Side-chain swaps in a nanobody directed at a phage protein

Target, a phage protein: MKLPTLDELRQQCRIDTEHEDDILLGYLSAAKEKASNYLNRTLYEENVPNDDPNGIEITPVIKLALMLAVGFWYDTRELKKIPQGFYELLSDYRISPMRAK

Starting binder, a 122-residue nanobody: QVQLVESGGGSVQPGGSLRLSCVVSGYTFSVRAMGWFRQVPGKGLEWVSGILWYSGNTYYADSVKGRFTISQDNAKNTVYLQMNSLKPEDTAMYYCAAYVFEPEPGDLYRYWGKGTQVTVSS

A model of the two together, with the target as the first chain:
């Protein structure tokens, strides 16, 4: 799936202007990084490259998680805290570095 | 703090339909999204579908896309899962989940219902 659009992010946060687009994109970029780090996988909007076998195509549940994280940070303005519900959505896709596949 | 109560499970033949309901009570103003999960005995929990509470945007696992429809009635604080063209592999315990922002301690939590059984067999 494609990443969330600005229109989708504005709807999630109940914003009716474009004045906060830079903040929303910043939150989305942080959500992507947190998801990728938690999963130990690179997120792709389309086909996963053959030279990155641990990559993952953005699934509907990953997109839902990104939307929830952006909404959470917009509500709290506290980027360092990752909401627990975000991790719980992603947990089944995680490749753990301490566990053999 | 929210409570979730599922209903509408049961037994059907392959190709049949069921509609699951999830009634949400408590501090529903803090709900940000709702979802359906399922668990087959001996397997892990599988995400099925989700809906963003305010926008109404819907999301589906590939295994149910085109057959299942998630919807909401905010006036009744109720989320539905319409399940059509049911297959034996859809047999599972179905759980409703809510993603709720709790201002104290300022986090987003996932709350669970008790589950409702869906059985698809000839």
């Amino acid at each position: 799936m494609k990443l969330p659009t600005l229109d989708e992010l504005r709807q999630q946060c109940r914003i009716d202007t474009e004045h906060e687009d830079d903040i929303l994109l910043g939150y989305l970029s942080a959500a992507k990084e947190k998801a990728s780090n938690y999963l130990n996988r690179t997120l792709y909007e389309e086909n996963v490259p053959n030279d990155d076998p641990n990559g993952i195509e953005i699934t509907p549940v990953i997109k839902l998680a990104l939307m929830l994280a952006v909404g959470f940070w917009y509500d709290t303005r506290e980027l360092k805290k990752i909401p627990q519900g975000f991790y719980e959505l992603l947990s089944d896709y995680r490749i753990s570095p301490m566990r053999a596949k | 703090q929210v409570q979730l109560v599922e209903s509408g499970g049961g037994s059907v033949q392959p190709g049949g339909s069921l509609r699951l309901s999830c009634v949400v009570s408590g501090y529903t103003f803090s709900v940000r999204a709702m979802g359906w999960f399922r668990q087959v005995p001996g397997k892990g929990l599988e995400w099925v579908s989700g809906i963003l509470w305010y926008s109404g945007n819907t999301y589906y696992a590939d295994s149910v896309k085109g057959r299942f429809t998630i919807s909401q009635d905010n006036a009744k604080n109720t989320v539905y899962l319409q399940m059509n063209s049911l297959k034996p592999e859809d047999t599972a315990m179905y759980y409703c989940a809510a993603y709720v922002f709790e201002p104290e301690p300022g986090d987003l939590y996932r709350y669970w219902g008790k589950g409702t059984q869906v059985t698809v067999s000839s």

The site is mostly helical. It includes a nonpolar stretch of the target (Pro60, Val61, Leu64, Met67, Leu68 and Phe72), a polar patch from Glu8 to Arg14, and a loop around Lys81 that leads into the helix bearing Gly85, Glu88 and Leu89. Numbering is sequential along each chain and follows no antibody scheme.

All structures and all effects on binding are computed, not measured. Each variant is made from the baseline, the best design so far.

1. L52F enlarges the binder's CDR2 Leu52, which rests against target Leu64 and Met67. Prediction places the variant far below the baseline. No reliable bound arrangement emerges, possibly because the space is too tight for an aromatic ring.

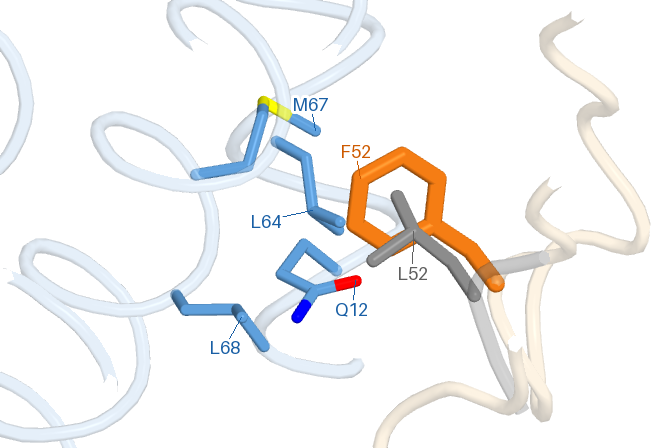
L52F near target Leu64, Met67 and Leu68, with the old side chain gray, the new one orange and target residues blue. Here and below, any dashes link polar atoms that lie close in one sampled model; only those that persist from model to model count as bonds in the text.

2. Y99T replaces CDR3 Tyr99, which lies on target Leu68, Gly85 and Leu89. Carrying this swap, the binder is predicted to interact much more weakly than the baseline. Its placement becomes uncertain; threonine is probably too short to cover the same surface.

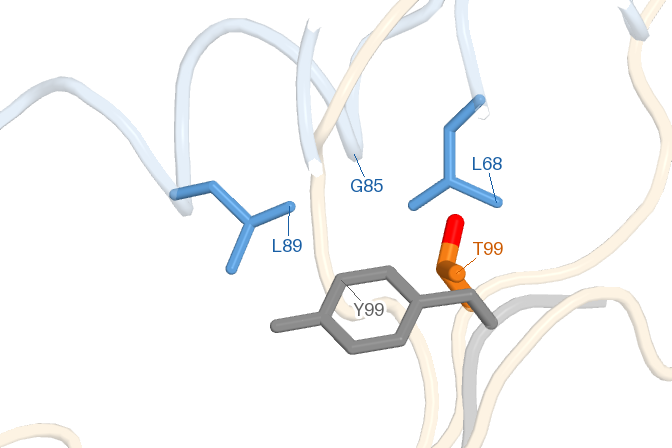
Y99T, overlaid on the baseline pose, with target Leu68, Gly85 and Leu89.

3. N57F and F101L change CDR2 Asn57, which only grazes target Glu8 and Gln11, and CDR3 Phe101, which contacts target Phe72 and Thr76. Under these swaps, predicted binding is better, and the variant becomes the baseline. Phe57 lies against target Glu8, Gln11 and Met67, Leu101 keeps its predecessor's partners, and binder Ser55 gains a hydrogen bond to target Gln12. The new ring plausibly buries more surface, though neither swap is tested alone.

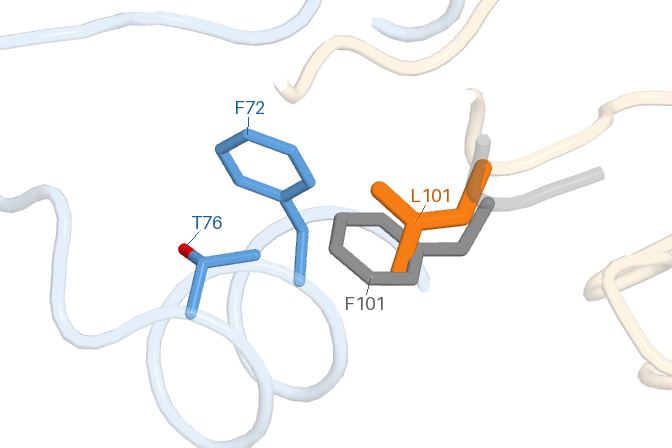
F101L beside target Phe72 and Thr76.

4. Y54W enlarges CDR2 Tyr54, which leans on target Arg14. The swap is expected to leave binding about as tight as before, and the baseline stays. Tryptophan meets the same arginine, so its extra bulk apparently adds little.

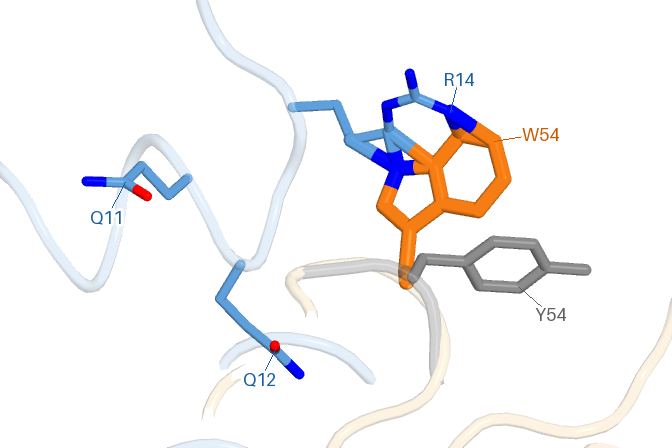
Y54W with target Gln11, Gln12 and Arg14.

5. F57I removes the ring lying on target Glu8, Gln11 and Met67, while G106D replaces CDR3 Gly106, whose backbone hydrogen-bonds to target Lys81. In the calculations, this pair greatly underperforms the baseline. No dependable complex is found. Lost ring packing or a poorly placed negative charge could be responsible.

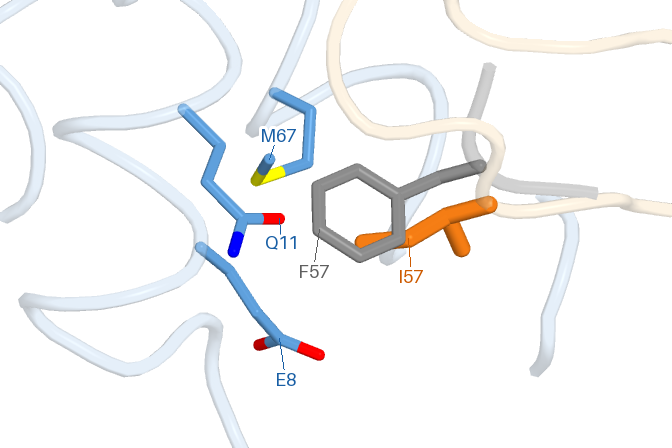
F57I with target Glu8, Gln11 and Met67.

6. Y54N and G106N replace the tyrosine against target Arg14 and the glycine bonded to target Lys81. Modelling ranks the variant above the baseline, and both swaps are kept. Asn54 hydrogen-bonds to Arg14 while still resting on it. Asn106 retains the backbone bond, touches target Thr76 and hydrogen-bonds to target Glu78. Neutral amides seem to suit these polar edges, but their separate contributions are unknown.

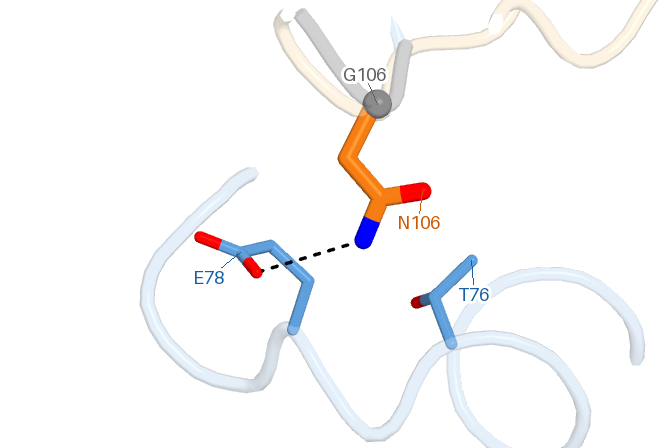
G106N beside target Thr76 and Glu78.

7. S55N and D107T alter CDR2 Ser55, hydrogen-bonded to target Gln12, and CDR3 Asp107, which contacts target Lys81 and bonds to the backbone of target Gln84. With both, the modelled interaction is far weaker than the baseline's. Asn55 keeps its bond, but Thr107 scarcely reaches the target, and binder Asn106 loses its backbone bond to Lys81. A loosened hold on this loop is the likelier cause.

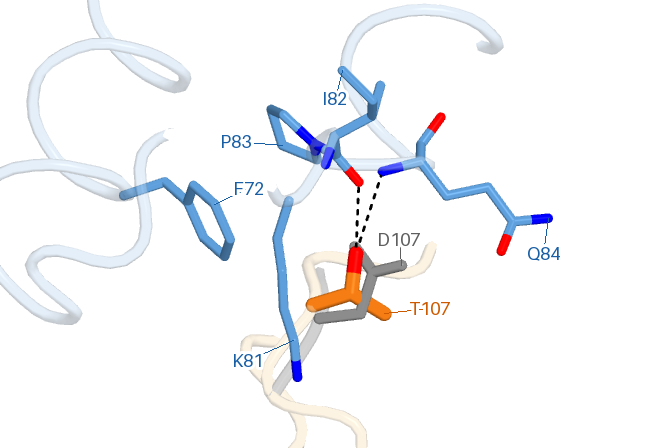
D107T with target Phe72 and Lys81 through Gln84.

8. P105H replaces CDR3 Pro105, whose backbone bonds to target Lys81. The accompanying L108N replaces Leu108, which sits among target Leu68, Phe72 and Pro83 and shares a backbone hydrogen bond with target Gly85. Predicted binding is much worse. His105 reaches target Phe72 and Thr76, but Asn108 makes only glancing contact, and binder Asn106 loses target Thr76 and Glu78. Putting a polar amide in leucine's nonpolar seat probably contributes, and histidine may displace its neighbor.

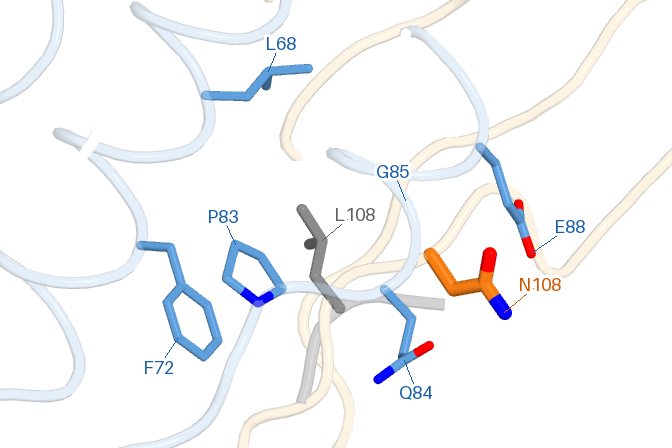
L108N with target Leu68, Phe72, Pro83 and Gly85.

9. Y109K replaces CDR3 Tyr109, which rests on target Gln84. The swap is predicted to make a tighter binder, and it enters the baseline. Lys109 has no persistent target contact, so its own contacts do not explain the gain. The effect may be indirect: binder Asp107 gains a salt bridge to target Lys81, and binder Asn106 reaches target Phe72.

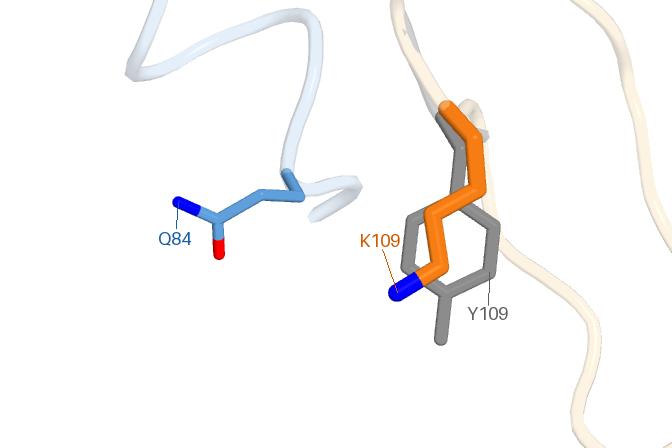
Y109K beside target Gln84.

10. Y59N and L101N replace CDR2 Tyr59, which spans target Pro60, Lys63 and Leu64, and Leu101, which touches target Phe72. The pair's computed standing is far behind the baseline. Asn59 retains only Pro60, adding a hydrogen bond to its backbone, and Asn101 hardly meets Phe72. The new bond apparently cannot repay the lost nonpolar packing.

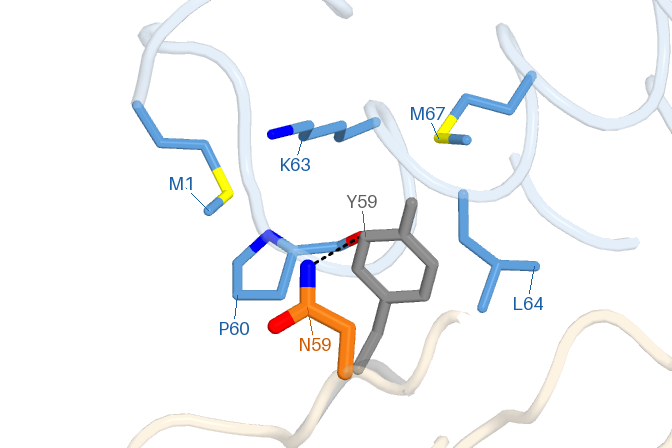
Y59N with target Pro60, Lys63, Leu64 and Met67.

11. N54G removes the side chain against target Arg14, and F57D replaces the ring on target Glu8, Gln11 and Met67. Prediction puts this variant below the baseline. Gly54 makes no lasting contact, while Asp57 gives up the packing and brings its negative charge near Glu8. Repulsion and lost contact may both contribute.

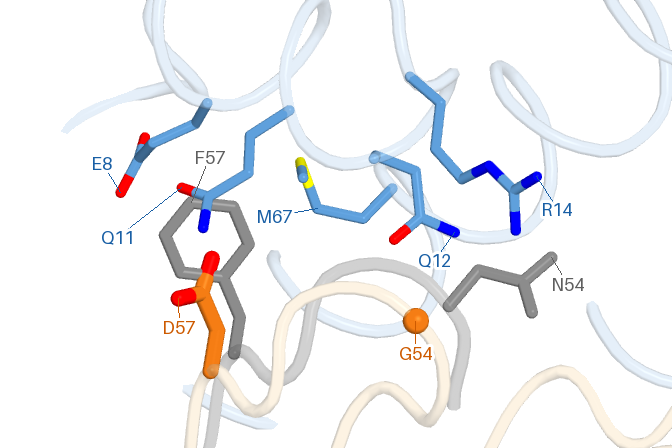
F57D and N54G with target Glu8, Gln11, Arg14 and Met67.

12. G50R replaces CDR2 Gly50, which just brushes target Leu64, and Y99F removes the hydroxyl from the ring on target Leu68, Gly85 and Leu89. Carrying both, the binder is expected to hold the target far more weakly. The complex cannot be placed with confidence. Arginine may crowd the interface, but a role for the hydroxyl cannot be excluded.

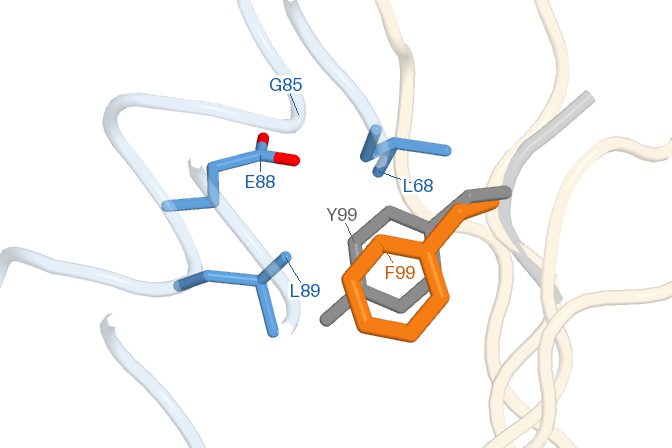
Y99F, overlaid on the baseline pose, with target Leu68, Gly85, Glu88 and Leu89.

13. Y59T shortens the residue spanning target Pro60, Lys63 and Leu64, and R110E reverses the charge of CDR3 Arg110, which forms a salt bridge with target Glu88. Under these swaps, computed binding is far worse. Thr59 touches only Pro60, and Glu110 faces the like charge of Glu88. Reduced coverage and repulsion probably share the cost.

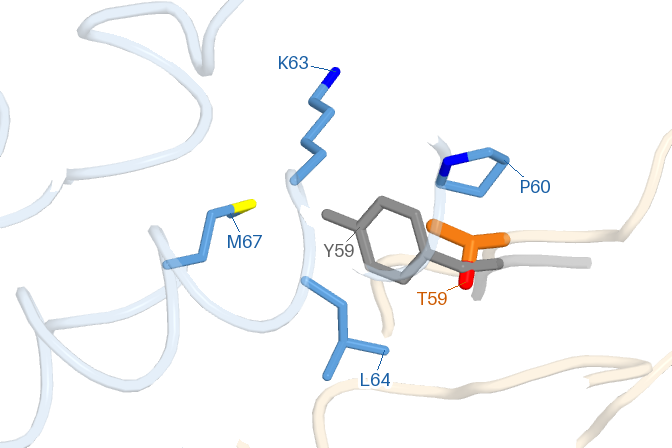
Y59T with target Pro60, Lys63, Leu64 and Met67.

14. L52D puts an acid in place of Leu52, which now contacts target Leu64, Met67 and Leu68. The predicted result is a looser binder than the baseline. Asp52 hydrogen-bonds to target Gln12 but leaves the nonpolar patch. Together with L52F, this suggests a need for a hydrophobic side chain of moderate size.

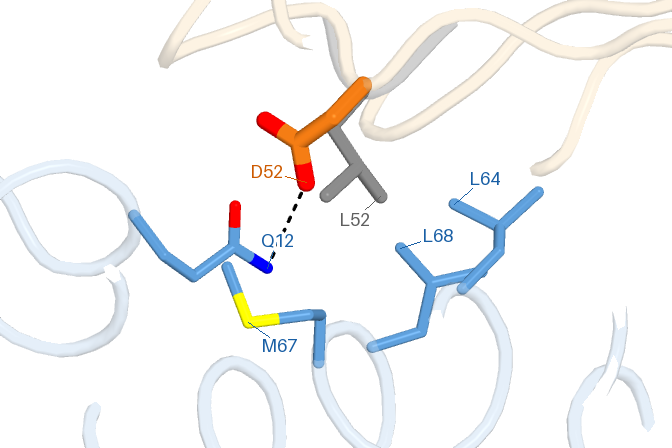
L52D with target Gln12, Leu64, Met67 and Leu68.

15. L101I exchanges the leucine on target Phe72 for its isomer. The variant underperforms the baseline in predicted binding. Ile101 still touches Phe72, but binder Asn106 trades its own Phe72 contact for a backbone bond to target Lys81, and binder Asp107 loses its salt bridge. Branching nearer the backbone may shift CDR3.

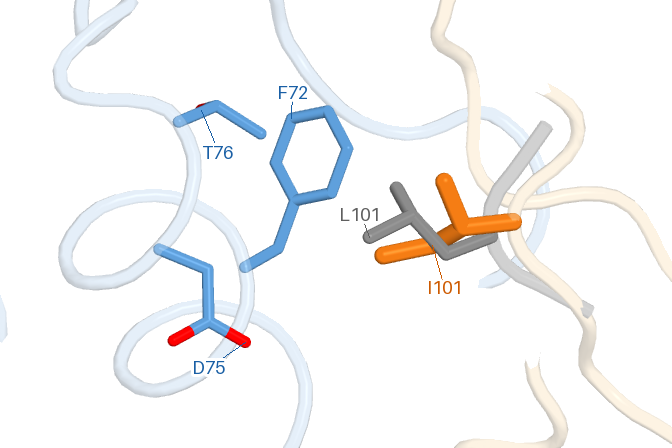
L101I with target Phe72, Asp75 and Thr76.

16. R110V replaces the arginine paired with target Glu88. Modelling places it below the baseline. Valine still touches Glu88 but cannot form a salt bridge, which suggests that the charge matters beyond contact alone.

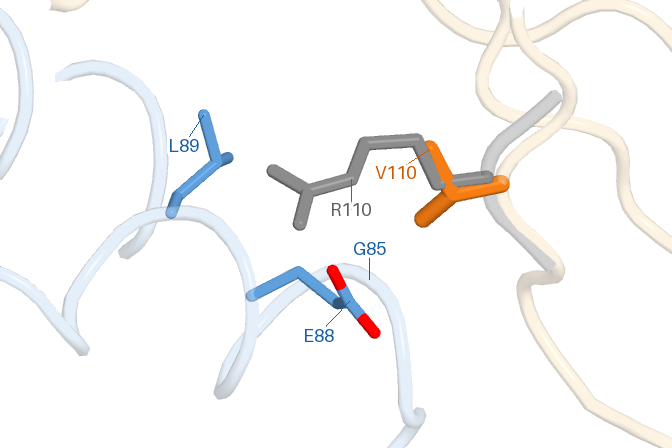
R110V with target Gly85, Glu88 and Leu89.

17. N106Y enlarges Asn106, which now lies against target Phe72, Thr76 and Glu78. With tyrosine, the predicted interaction roughly matches that of the baseline, which is retained. The ring meets the same residues, so this position appears to have room for bulk without rewarding it.

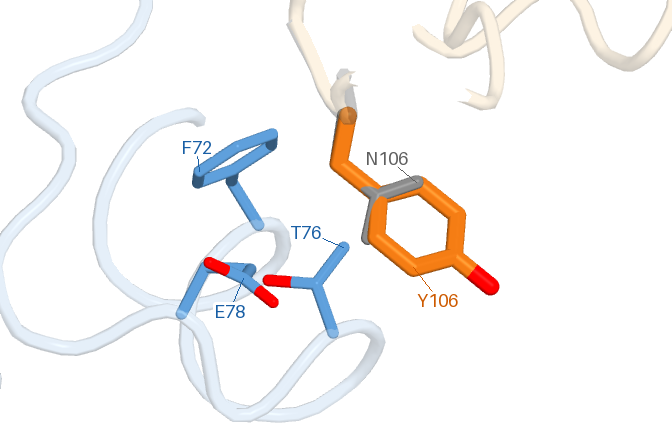
N106Y with target Phe72, Thr76 and Glu78.

The best design is variant 9, which carries Y54N, N57F, F101L, G106N and Y109K. It is predicted to bind far better than the starting nanobody, through a confidently modelled interface.

Final binder: QVQLVESGGGSVQPGGSLRLSCVVSGYTFSVRAMGWFRQVPGKGLEWVSGILWNSGFTYYADSVKGRFTISQDNAKNTVYLQMNSLKPEDTAMYYCAAYVLEPEPNDLKRYWGKGTQVTVSS

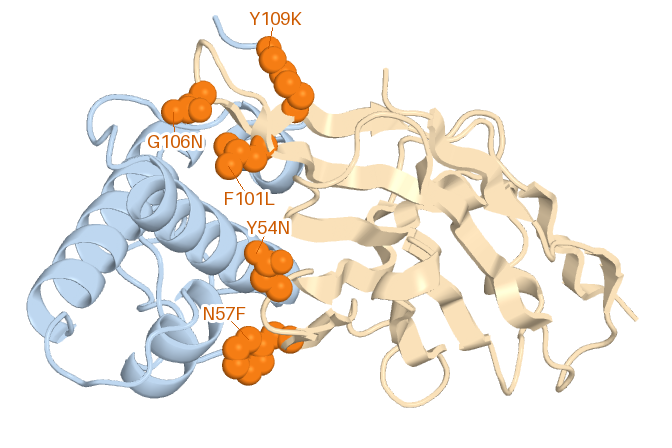
The whole final complex, with the target pale blue, the binder pale orange and side chains that differ from the start as orange spheres.

Against this target, the predictions favor a binder that covers the nonpolar helical surface with well-fitted side chains. Leucines at binder positions 52, 101 and 108 cover target Leu64, Met67, Leu68 and Phe72. Aromatic rings at 57, 59 and 99 extend that cover toward target Gln11, Pro60 and Leu89. The evidence for positions 57, 59 and 108 comes only from paired swaps and is less certain.

At the edges, the predictions favor complementary polar groups: a positive charge at binder position 110 for target Glu88, aspartate at 107 for target Lys81 and Gln84, and a hydrogen-bonding side chain at 55 for target Gln12. Binder positions 54 and 106 accept either an amide or an aromatic ring, and lysine is preferred to tyrosine at 109 despite making no steady contact.

The changes to avoid are an aromatic ring or acid at binder position 52, a short side chain at 99, isoleucine at 101 and loss of positive charge at 110. Paired swaps also argue against bulk at 50, an acid facing target Glu8, and small polar residues at 59, 101 or 108. In these models, a new hydrogen bond does not make up for lost nonpolar packing.